A patch that mixes exposed hydrocarbon with charges of both signs is awkward to cover: a binder has to bury the greasy side chains without stranding the polar ones beside them. The site on this acylphosphatase from a Spirochaetota bacterium posed that problem to an antibody Fv. All structures and outcomes here were computed rather than measured, so the predicted effects on binding may be mistaken.

Target sequence: MPGVRKHLIIRGRVQGVFYRVSFQERAFALDVTGWVKNNYEGSVEAVIEGSEGSIDKLIKWCYHGPRGASVTDVEVKSEEHTGSFNTLSIKHGGW

Starting Fv: VH: EVKLQESGPSLVKPSQTLSLTCSVTGDPINDLAWSWIRQFPGNRLEYMGFVYDEGQTAYNPSLKSRISITRDTSKNQYYLDLNSVTTEDTAVYYCANYLGLYWGQGTTVTVSS VL: DIELTQSPATLSVTPGNSVSISCRASQSVKRFDGQDALFWYQQKSHESPRLLIKYASKRLSGIPSRFSGSGSGTDFTLSINSVETEDLAVYFCQQFDFPNSTFGGGTKLEIK

Predicted complex (target, then binder):
Amino acid sequence: MPGVRKHLIIRGRVQGVFYRVSFQERAFALDVTGWVKNNYEGSVEAVIEGSEGSIDKLIKWCYHGPRGASVTDVEVKSEEHTGSFNTLSIKHGGW
Amino acid sequence: EVKLQESGPSLVKPSQTLSLTCSVTGDPINDLAWSWIRQFPGNRLEYMGFVYDEGQTAYNPSLKSRISITRDTSKNQYYLDLNSVTTEDTAVYYCANYLGLYWGQGTTVTVSS
Amino acid sequence: DIELTQSPATLSVTPGNSVSISCRASQSVKRFDGQDALFWYQQKSHESPRLLIKYASKRLSGIPSRFSGSGSGTDFTLSINSVETEDLAVYFCQQFDFPNSTFGGGTKLEIK
């Protein structure tokens, strides 16, 4: 019933392999909201909100990623749920 | 709210290039992935391809030698170029986001001498 | 390419009755994680398609509860309980297997 919020840092060969569009599609399937972006050092960063079950499923997918990705680490931090997102968007640049 | 609008010529001669524009309002185009889909006479739909991020694309293999999908983030537009058209390319052309939530109204393109 | 075969091609129905539309895939559309990447659209005359059902059975927000999707693997059904006159449209299934996608041939629902 109460939603959860997680902050993810995904490391490995995760840029230039359709990771973010696949992440967005997977979030759409799970009704997970938030954002996902490429970081300049090569990681993918995301903040996600949803039911605990949906969030767990999305995080499990993050360790596998799309074909072409090679994920070496997924850092997960819990944050306070805000309910402030309507969709899962792709962010660009800094803030 | 996100809105999409197709524009371009309604008549193209065989062997020419069909060029269409999709104008997007209500969201920056680099926040989503964007597709072209066409509908032939008789209702058959065909997924043509998409563009996303820094201009990365994926195309329907049947069109790969003839299709180019590009974008201009400063104009919030993305484009379809389909080379060497024949009468079999006559269709209604739709722009849509990758996930199928937002569709334009469609634009009819006739390929005829 | 995964071919989607819809049946029937045309349905005629009296308002208030229920209908089912079939979509059969030439190969399983089930993804690694067990989800079926199968979508249903409604297209009314002179309009663009409208997404009704995502991932075989998940109705989008704002879609009337009389629409439902079911099925798994290769066999899928769109059901419309108590058809209303506004449901006159062509209905399409779509499979999405990145980067490829294909549509079914459509089912025209006519109201008697």

Numbering runs sequentially along each chain, with no antibody scheme applied. Antibody residues are labelled VH or VL, and unlabelled residues are the target's. Each variant was built on and compared with the template, the best design up to that point.

## VH Y98F + VL D97N

VH Y98, in CDR-H3, lay against V21 and E25, while VL D97 only grazed R67. The variant matched the template in silico. The phenylalanine kept both contacts and the asparagine made no lasting ones, suggesting that the tyrosine hydroxyl was dispensable here.

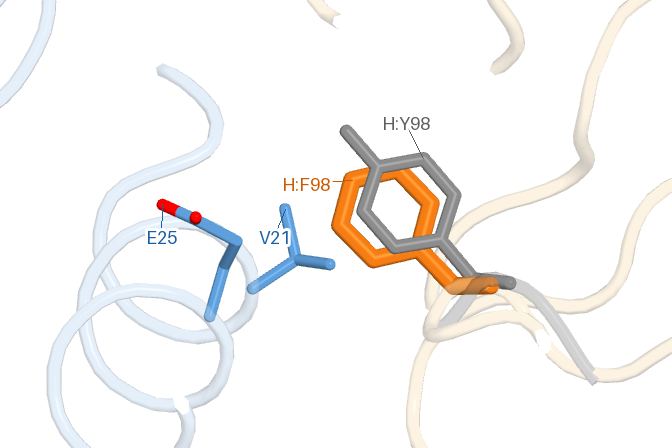
VH Y98F beside V21 and E25, with the old side chain gray, the new one orange and target residues blue. Only one of the repeated predictions is pictured each time, with dashes for its possible hydrogen bonds; the text counts only contacts that most of the models share.

## VH N30I + VH D31E + VL R31Y

In CDR-H1, VH N30 touched H92 and hydrogen-bonded to it through backbone, and VH D31 made a backbone hydrogen bond to Q24. VL R31, in CDR-L1, paired with E25 but sat near the like-charged R26.

Computed performance was about unchanged. The isoleucine still touched H92, and the glutamate bonded backbone to backbone with I90. The tyrosine hydrogen-bonded to E25 and leaned on E25 and R26, perhaps offsetting the lost salt bridge.

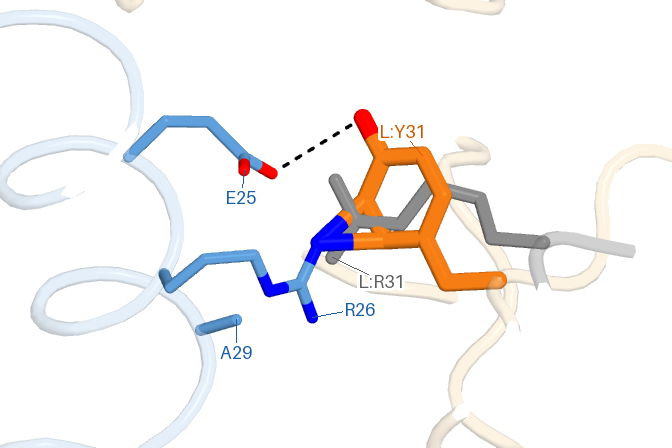
VL R31Y with E25, R26 and A29.

## VH N30A + VL K54T

VH N30, the H92 contact, changed along with framework residue VL K54, which rested on F28, hydrogen-bonded to its backbone and formed a salt bridge with target D31.

This pair underperformed in silico. The alanine preserved the backbone bond to H92, but the short, neutral threonine reached nothing consistently, making the lost lysine the likelier cause.

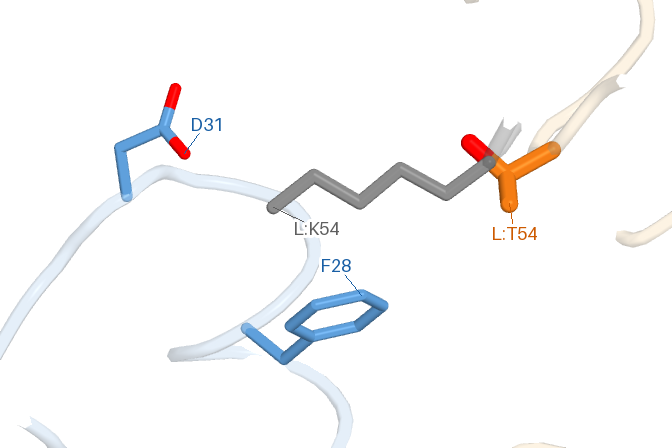
VL K54T with target F28 and D31.

## VH L32I + VH L99E

VH L32 merely brushed Q24, whereas VH L99, in CDR-H3, nestled against E25 and F28. The variant underperformed badly in silico, and no reliable complex emerged. A carboxylate between an acid and an aromatic ring would plausibly be unwelcome, though the isoleucine may have contributed.

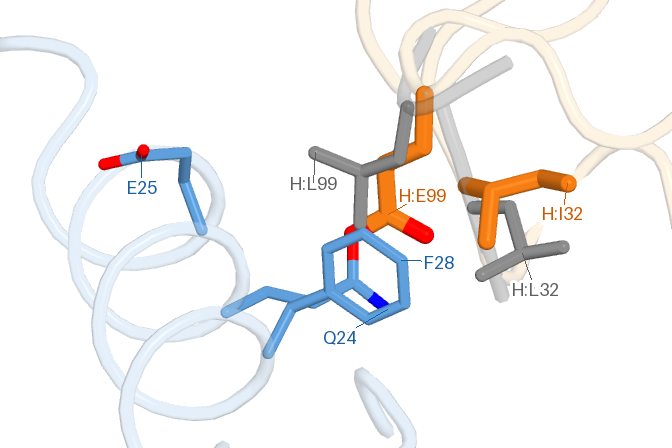
VH L99E and VH L32I with Q24, E25 and F28.

## VH D31V + VL R31W

VH D31 had supplied the backbone bond to Q24, and VL R31 the salt bridge to E25. With both swapped, the design underperformed the template in silico.

The valine made no stable contact, and the tryptophan lay on R26 without engaging E25. Nearby, VH N30 moved its backbone bond from H92 to Q24, and VH L32 met R20 and V21. The added packing may not have repaid the lost polar contacts.

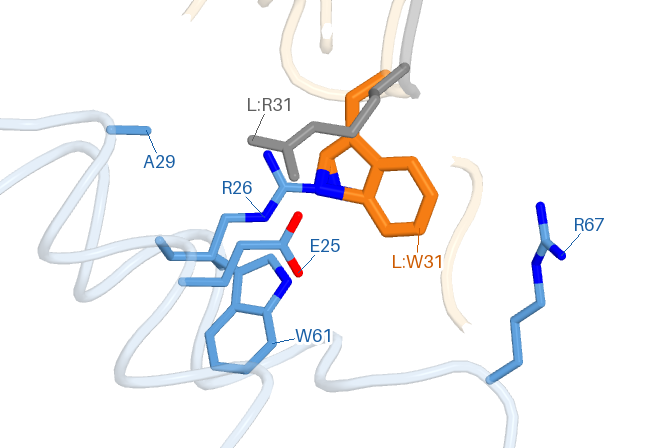
VL R31W amid E25, R26, A29, W61 and R67.

## VH N30Y + VL Y55F + VL F98Y

VL Y55, in CDR-L2, covered E25, F28 and A29 and hydrogen-bonded to both the side chain and backbone of E25. VL F98 touched F18, and VH N30 touched H92.

In silico, the trio underperformed. VL F55 kept F28 and A29 but lost E25 entirely, while VH Y30 left H92 and just skimmed I90. VL Y98 added V21, and VH D53 reached I90. The missing hydroxyl at VL 55 was a plausible culprit, though it was not tested alone.

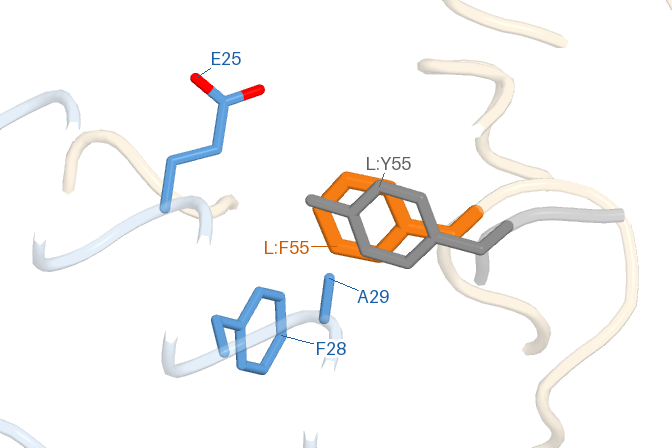
VL Y55F with E25, F28 and A29.

## VH N30L + VL K54N

These swaps replaced the H92 contact and the lysine that held F28 and target D31. The result underperformed in silico.

Neither new residue held the target. VL F32 found K60, but VH D53 lost its salt bridge to R20, VH Y98 left E25, and VL K58 let go of the A29 backbone. As with threonine, removing the lysine may have loosened the fit.

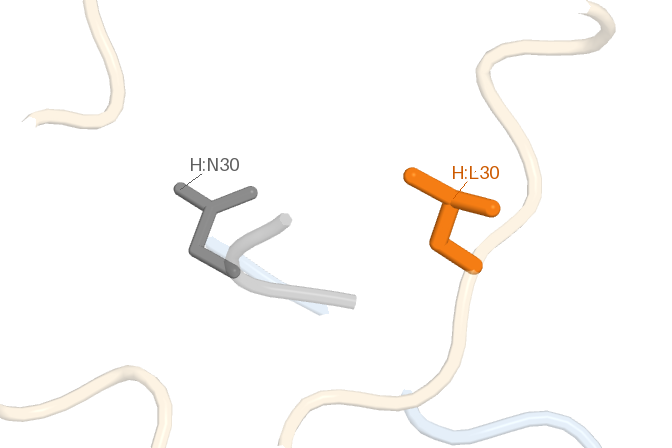
VH N30L, with the old binder overlaid on the new pose and no target residue near enough to draw.

## VH N30E

Here only the asparagine against H92 changed. Performance in silico stayed level. The glutamate still touched H92 without the backbone hydrogen bond, so that bond apparently mattered little.

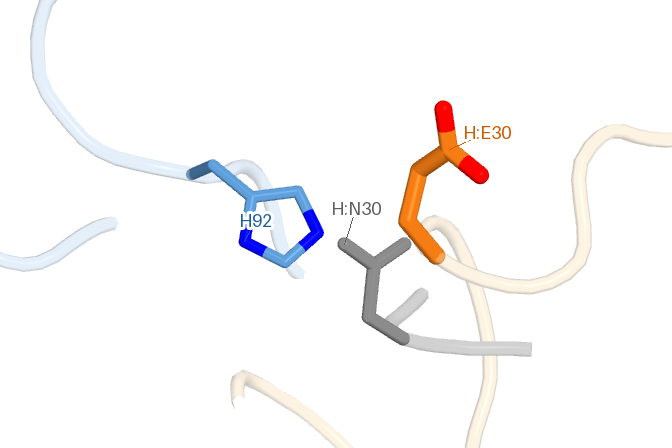
VH N30E next to H92.

## VL Q35F

VL Q35, in CDR-L1, hovered at the edge of R26, A29 and L30. This lone swap outperformed the template in silico and was carried forward.

The phenylalanine settled onto all three. Alanine, leucine and an arginine's hydrocarbon stem form a largely nonpolar ledge, which a ring probably covered better than an amide. VL L51 also reached F28, while VH N30 lost its bond to H92.

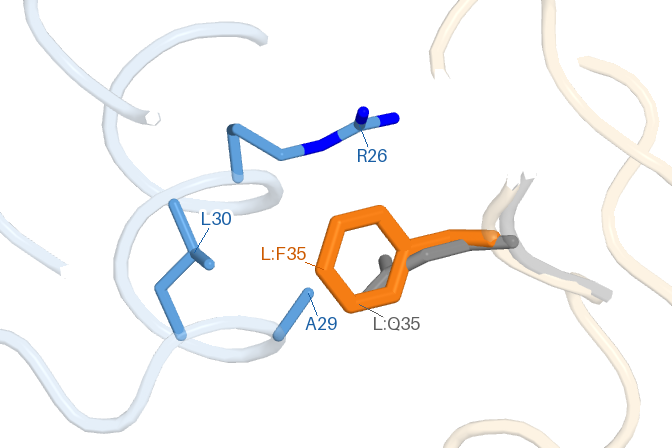
VL Q35F with R26, A29 and L30.

## VH L32I + VH D53E

In the new template, VH D53 of CDR-H2 touched and hydrogen-bonded to H92, and VH L32 grazed Q24. The variant underperformed in silico.

The glutamate kept H92 and added a salt bridge to R20, the isoleucine met I90, and VH I29 reached T87. These gains did not explain the decline.

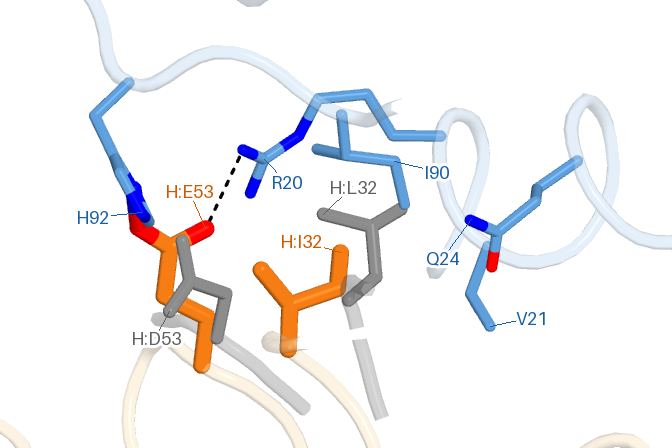
VH D53E and VH L32I with R20, V21, Q24, I90 and H92.

## VH D53Y + VH L99M

VH D53 faced H92, and VH L99 sat on E25 and F28. Together, the swaps underperformed in silico. Both new residues kept those contacts, though VL L51 slipped off F28. Losing an acid near R20 might have hurt, but the contacts gave no clear answer.

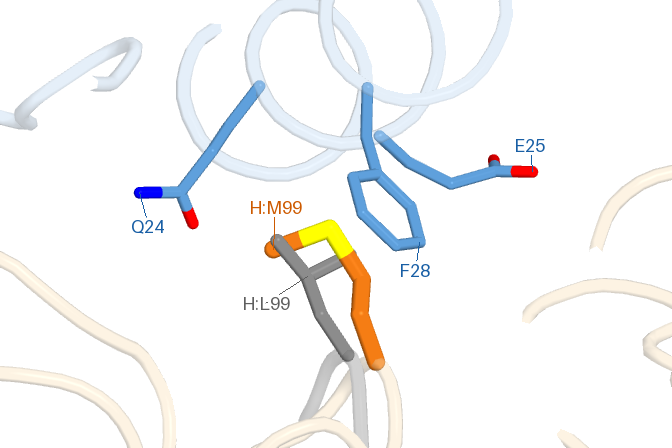
VH L99M with Q24, E25 and F28.

## VH Y52D + VL P99D

VH Y52, in CDR-H2, spread across F18, R20 and V21, while VL P99, in CDR-L3, had no lasting contact. The pair outperformed the template in silico and replaced it.

VH D52 touched only F18, and VL D99 stayed clear of the target. VH Y98 gained hydrogen bonds to Q24 and the backbones of V21 and E25, while VL L51 left F28 and VL F98 left F18. A smaller, acidic residue near R20 may have let the interface resettle, but neither swap was isolated.

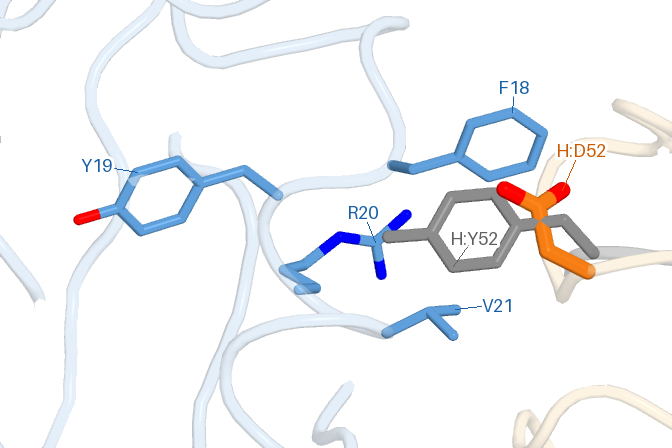
VH Y52D with F18, Y19, R20 and V21.

## VH L99R + VL D33Y + VL F35L

VH L99 lay on E25 and F28, VL D33 paired with R26, and VL F35 covered the ledge. In silico, the variant tied with the template.

The arginine touched Q24 and F28 and hydrogen-bonded to T87. The leucine kept only A29, but the tyrosine covered R26, L30 and K57 and bonded to the K57 backbone, possibly compensating. VH L32 gained packing as VH Y98 lost its hydrogen bonds.

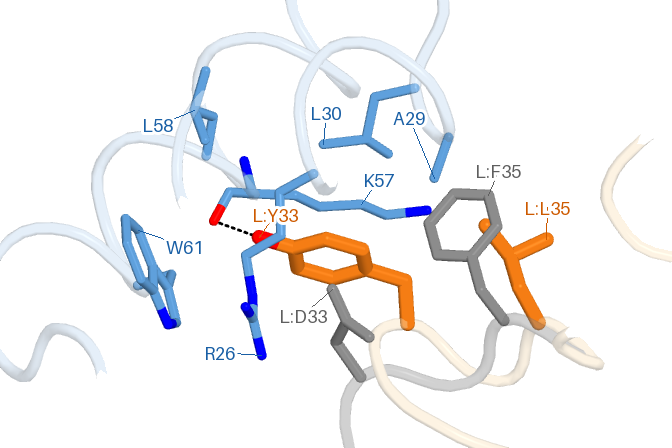
VL D33Y and VL F35L near R26, A29, L30 and K57, with the old binder overlaid on the new pose.

## VL R31K

VL R31 still bridged to E25 beside R26. Lysine made no appreciable difference in silico. It gave up the bridge and barely reached R26, and VH Y98 lost its hydrogen bonds, while VL F39, VL F96 and VL F98 gained packing. The salt bridge seemed expendable, perhaps because it came with repulsion from R26.

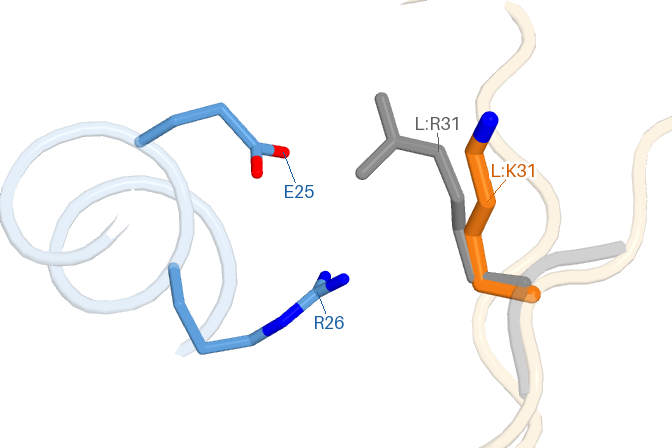
VL R31K with E25 and R26.

## VH D31E + VH L101I + VL L60M

VH D31 now touched and hydrogen-bonded to H92, VH L101 rested on F28, and VL L60 had no regular partner. The design held even in silico.

The glutamate disengaged, while both isoleucine and methionine touched F28. VH Y98 lost its hydrogen bonds, and VH L32 and VL F98 picked up I90 and F18, respectively. Gains and losses may have cancelled.

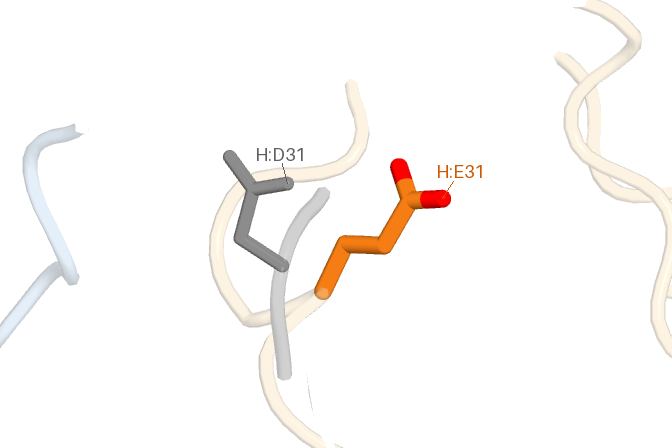
VH D31E, with the old binder overlaid on the new pose and no target residue within drawing range.

## VH D31E + VH W34V + VL R31T

VH D31 held H92, VH W34 had no stable target contact, and VL R31 sat by E25 and R26. This combination outperformed the template in silico and took its place.

The glutamate packed against I90 and H92, hydrogen-bonded to H92 and paired backbones with I90. The valine stayed off the target, and the threonine only brushed R26. VH D53, VL L51 and VL F98 gained packing, while VH Y98 lost its hydrogen bonds. Since VH D31E had also appeared in level variants, any benefit probably depended on its companions.

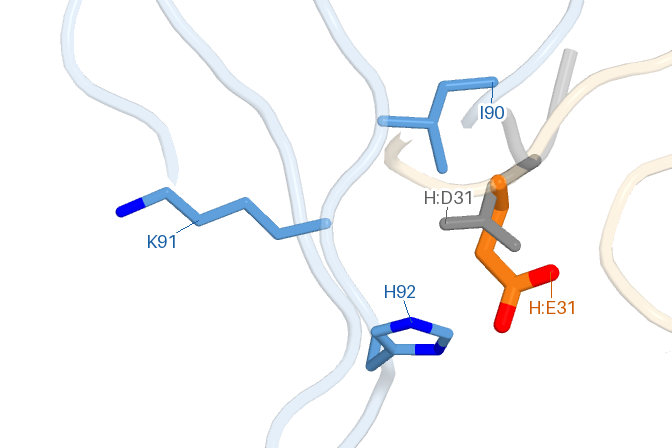
VH D31E with I90, K91 and H92.

## VH N30V + VH D53W + VL Y55W

VH N30 now touched S89, VH D53 lay on R20 and I90 with a salt bridge to R20, and VL Y55 held E25, F28 and A29. The variant underperformed by a wide margin in silico, yielding no trustworthy pose. Two bulky indoles probably crowded the interface while removing a useful charge and hydroxyl.

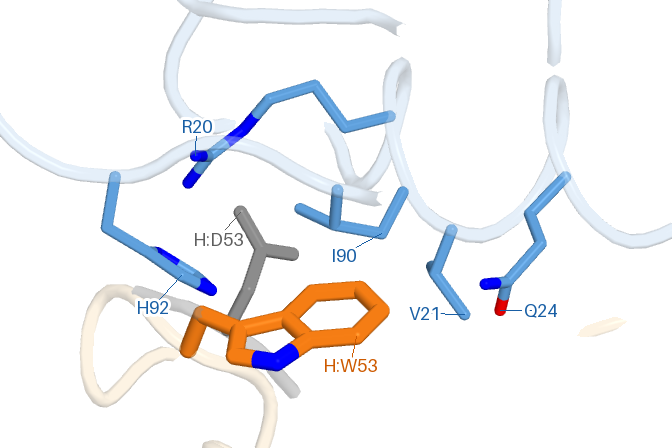
VH D53W with R20, V21, Q24, I90 and H92.

The best design overall therefore carried VH D31E + VH W34V + VH Y52D + VL R31T + VL Q35F + VL P99D. It far outperformed the starting Fv in silico, with a confidently modelled interface.

Final Fv: VH: EVKLQESGPSLVKPSQTLSLTCSVTGDPINELAVSWIRQFPGNRLEYMGFVDDEGQTAYNPSLKSRISITRDTSKNQYYLDLNSVTTEDTAVYYCANYLGLYWGQGTTVTVSS VL: DIELTQSPATLSVTPGNSVSISCRASQSVKTFDGFDALFWYQQKSHESPRLLIKYASKRLSGIPSRFSGSGSGTDFTLSINSVETEDLAVYFCQQFDFDNSTFGGGTKLEIK

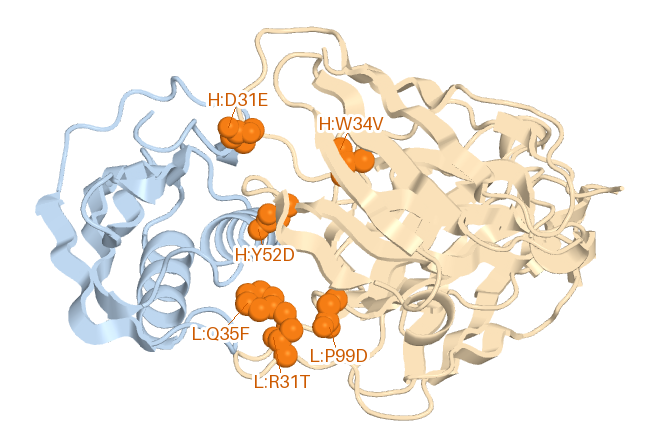
The final complex, with the target pale blue, the binder pale orange and side chains that differ from the start as orange spheres.

The predictions favored nonpolar cover for the target's helix: an aromatic ring at VL 35 over R26, A29 and L30, the only gain traced to a single swap, and leucines at VH 99 and VH 101 against F28. Polar anchors flanked that cover, with VL K54 reaching target D31 and the VL Y55 hydroxyl meeting E25. On the other side, the best model placed aspartates at VH 52 and VH 53 near R20, VH E31 along I90 and H92, and VH F50 and VL F98 on F18.

VH 30 and VL 31 tolerated some change. The predictions argued against shortening VL K54, replacing VL Y55 or VH D53, and putting an acid at VH 99 beside E25, although each of those warnings came from swaps made in combination.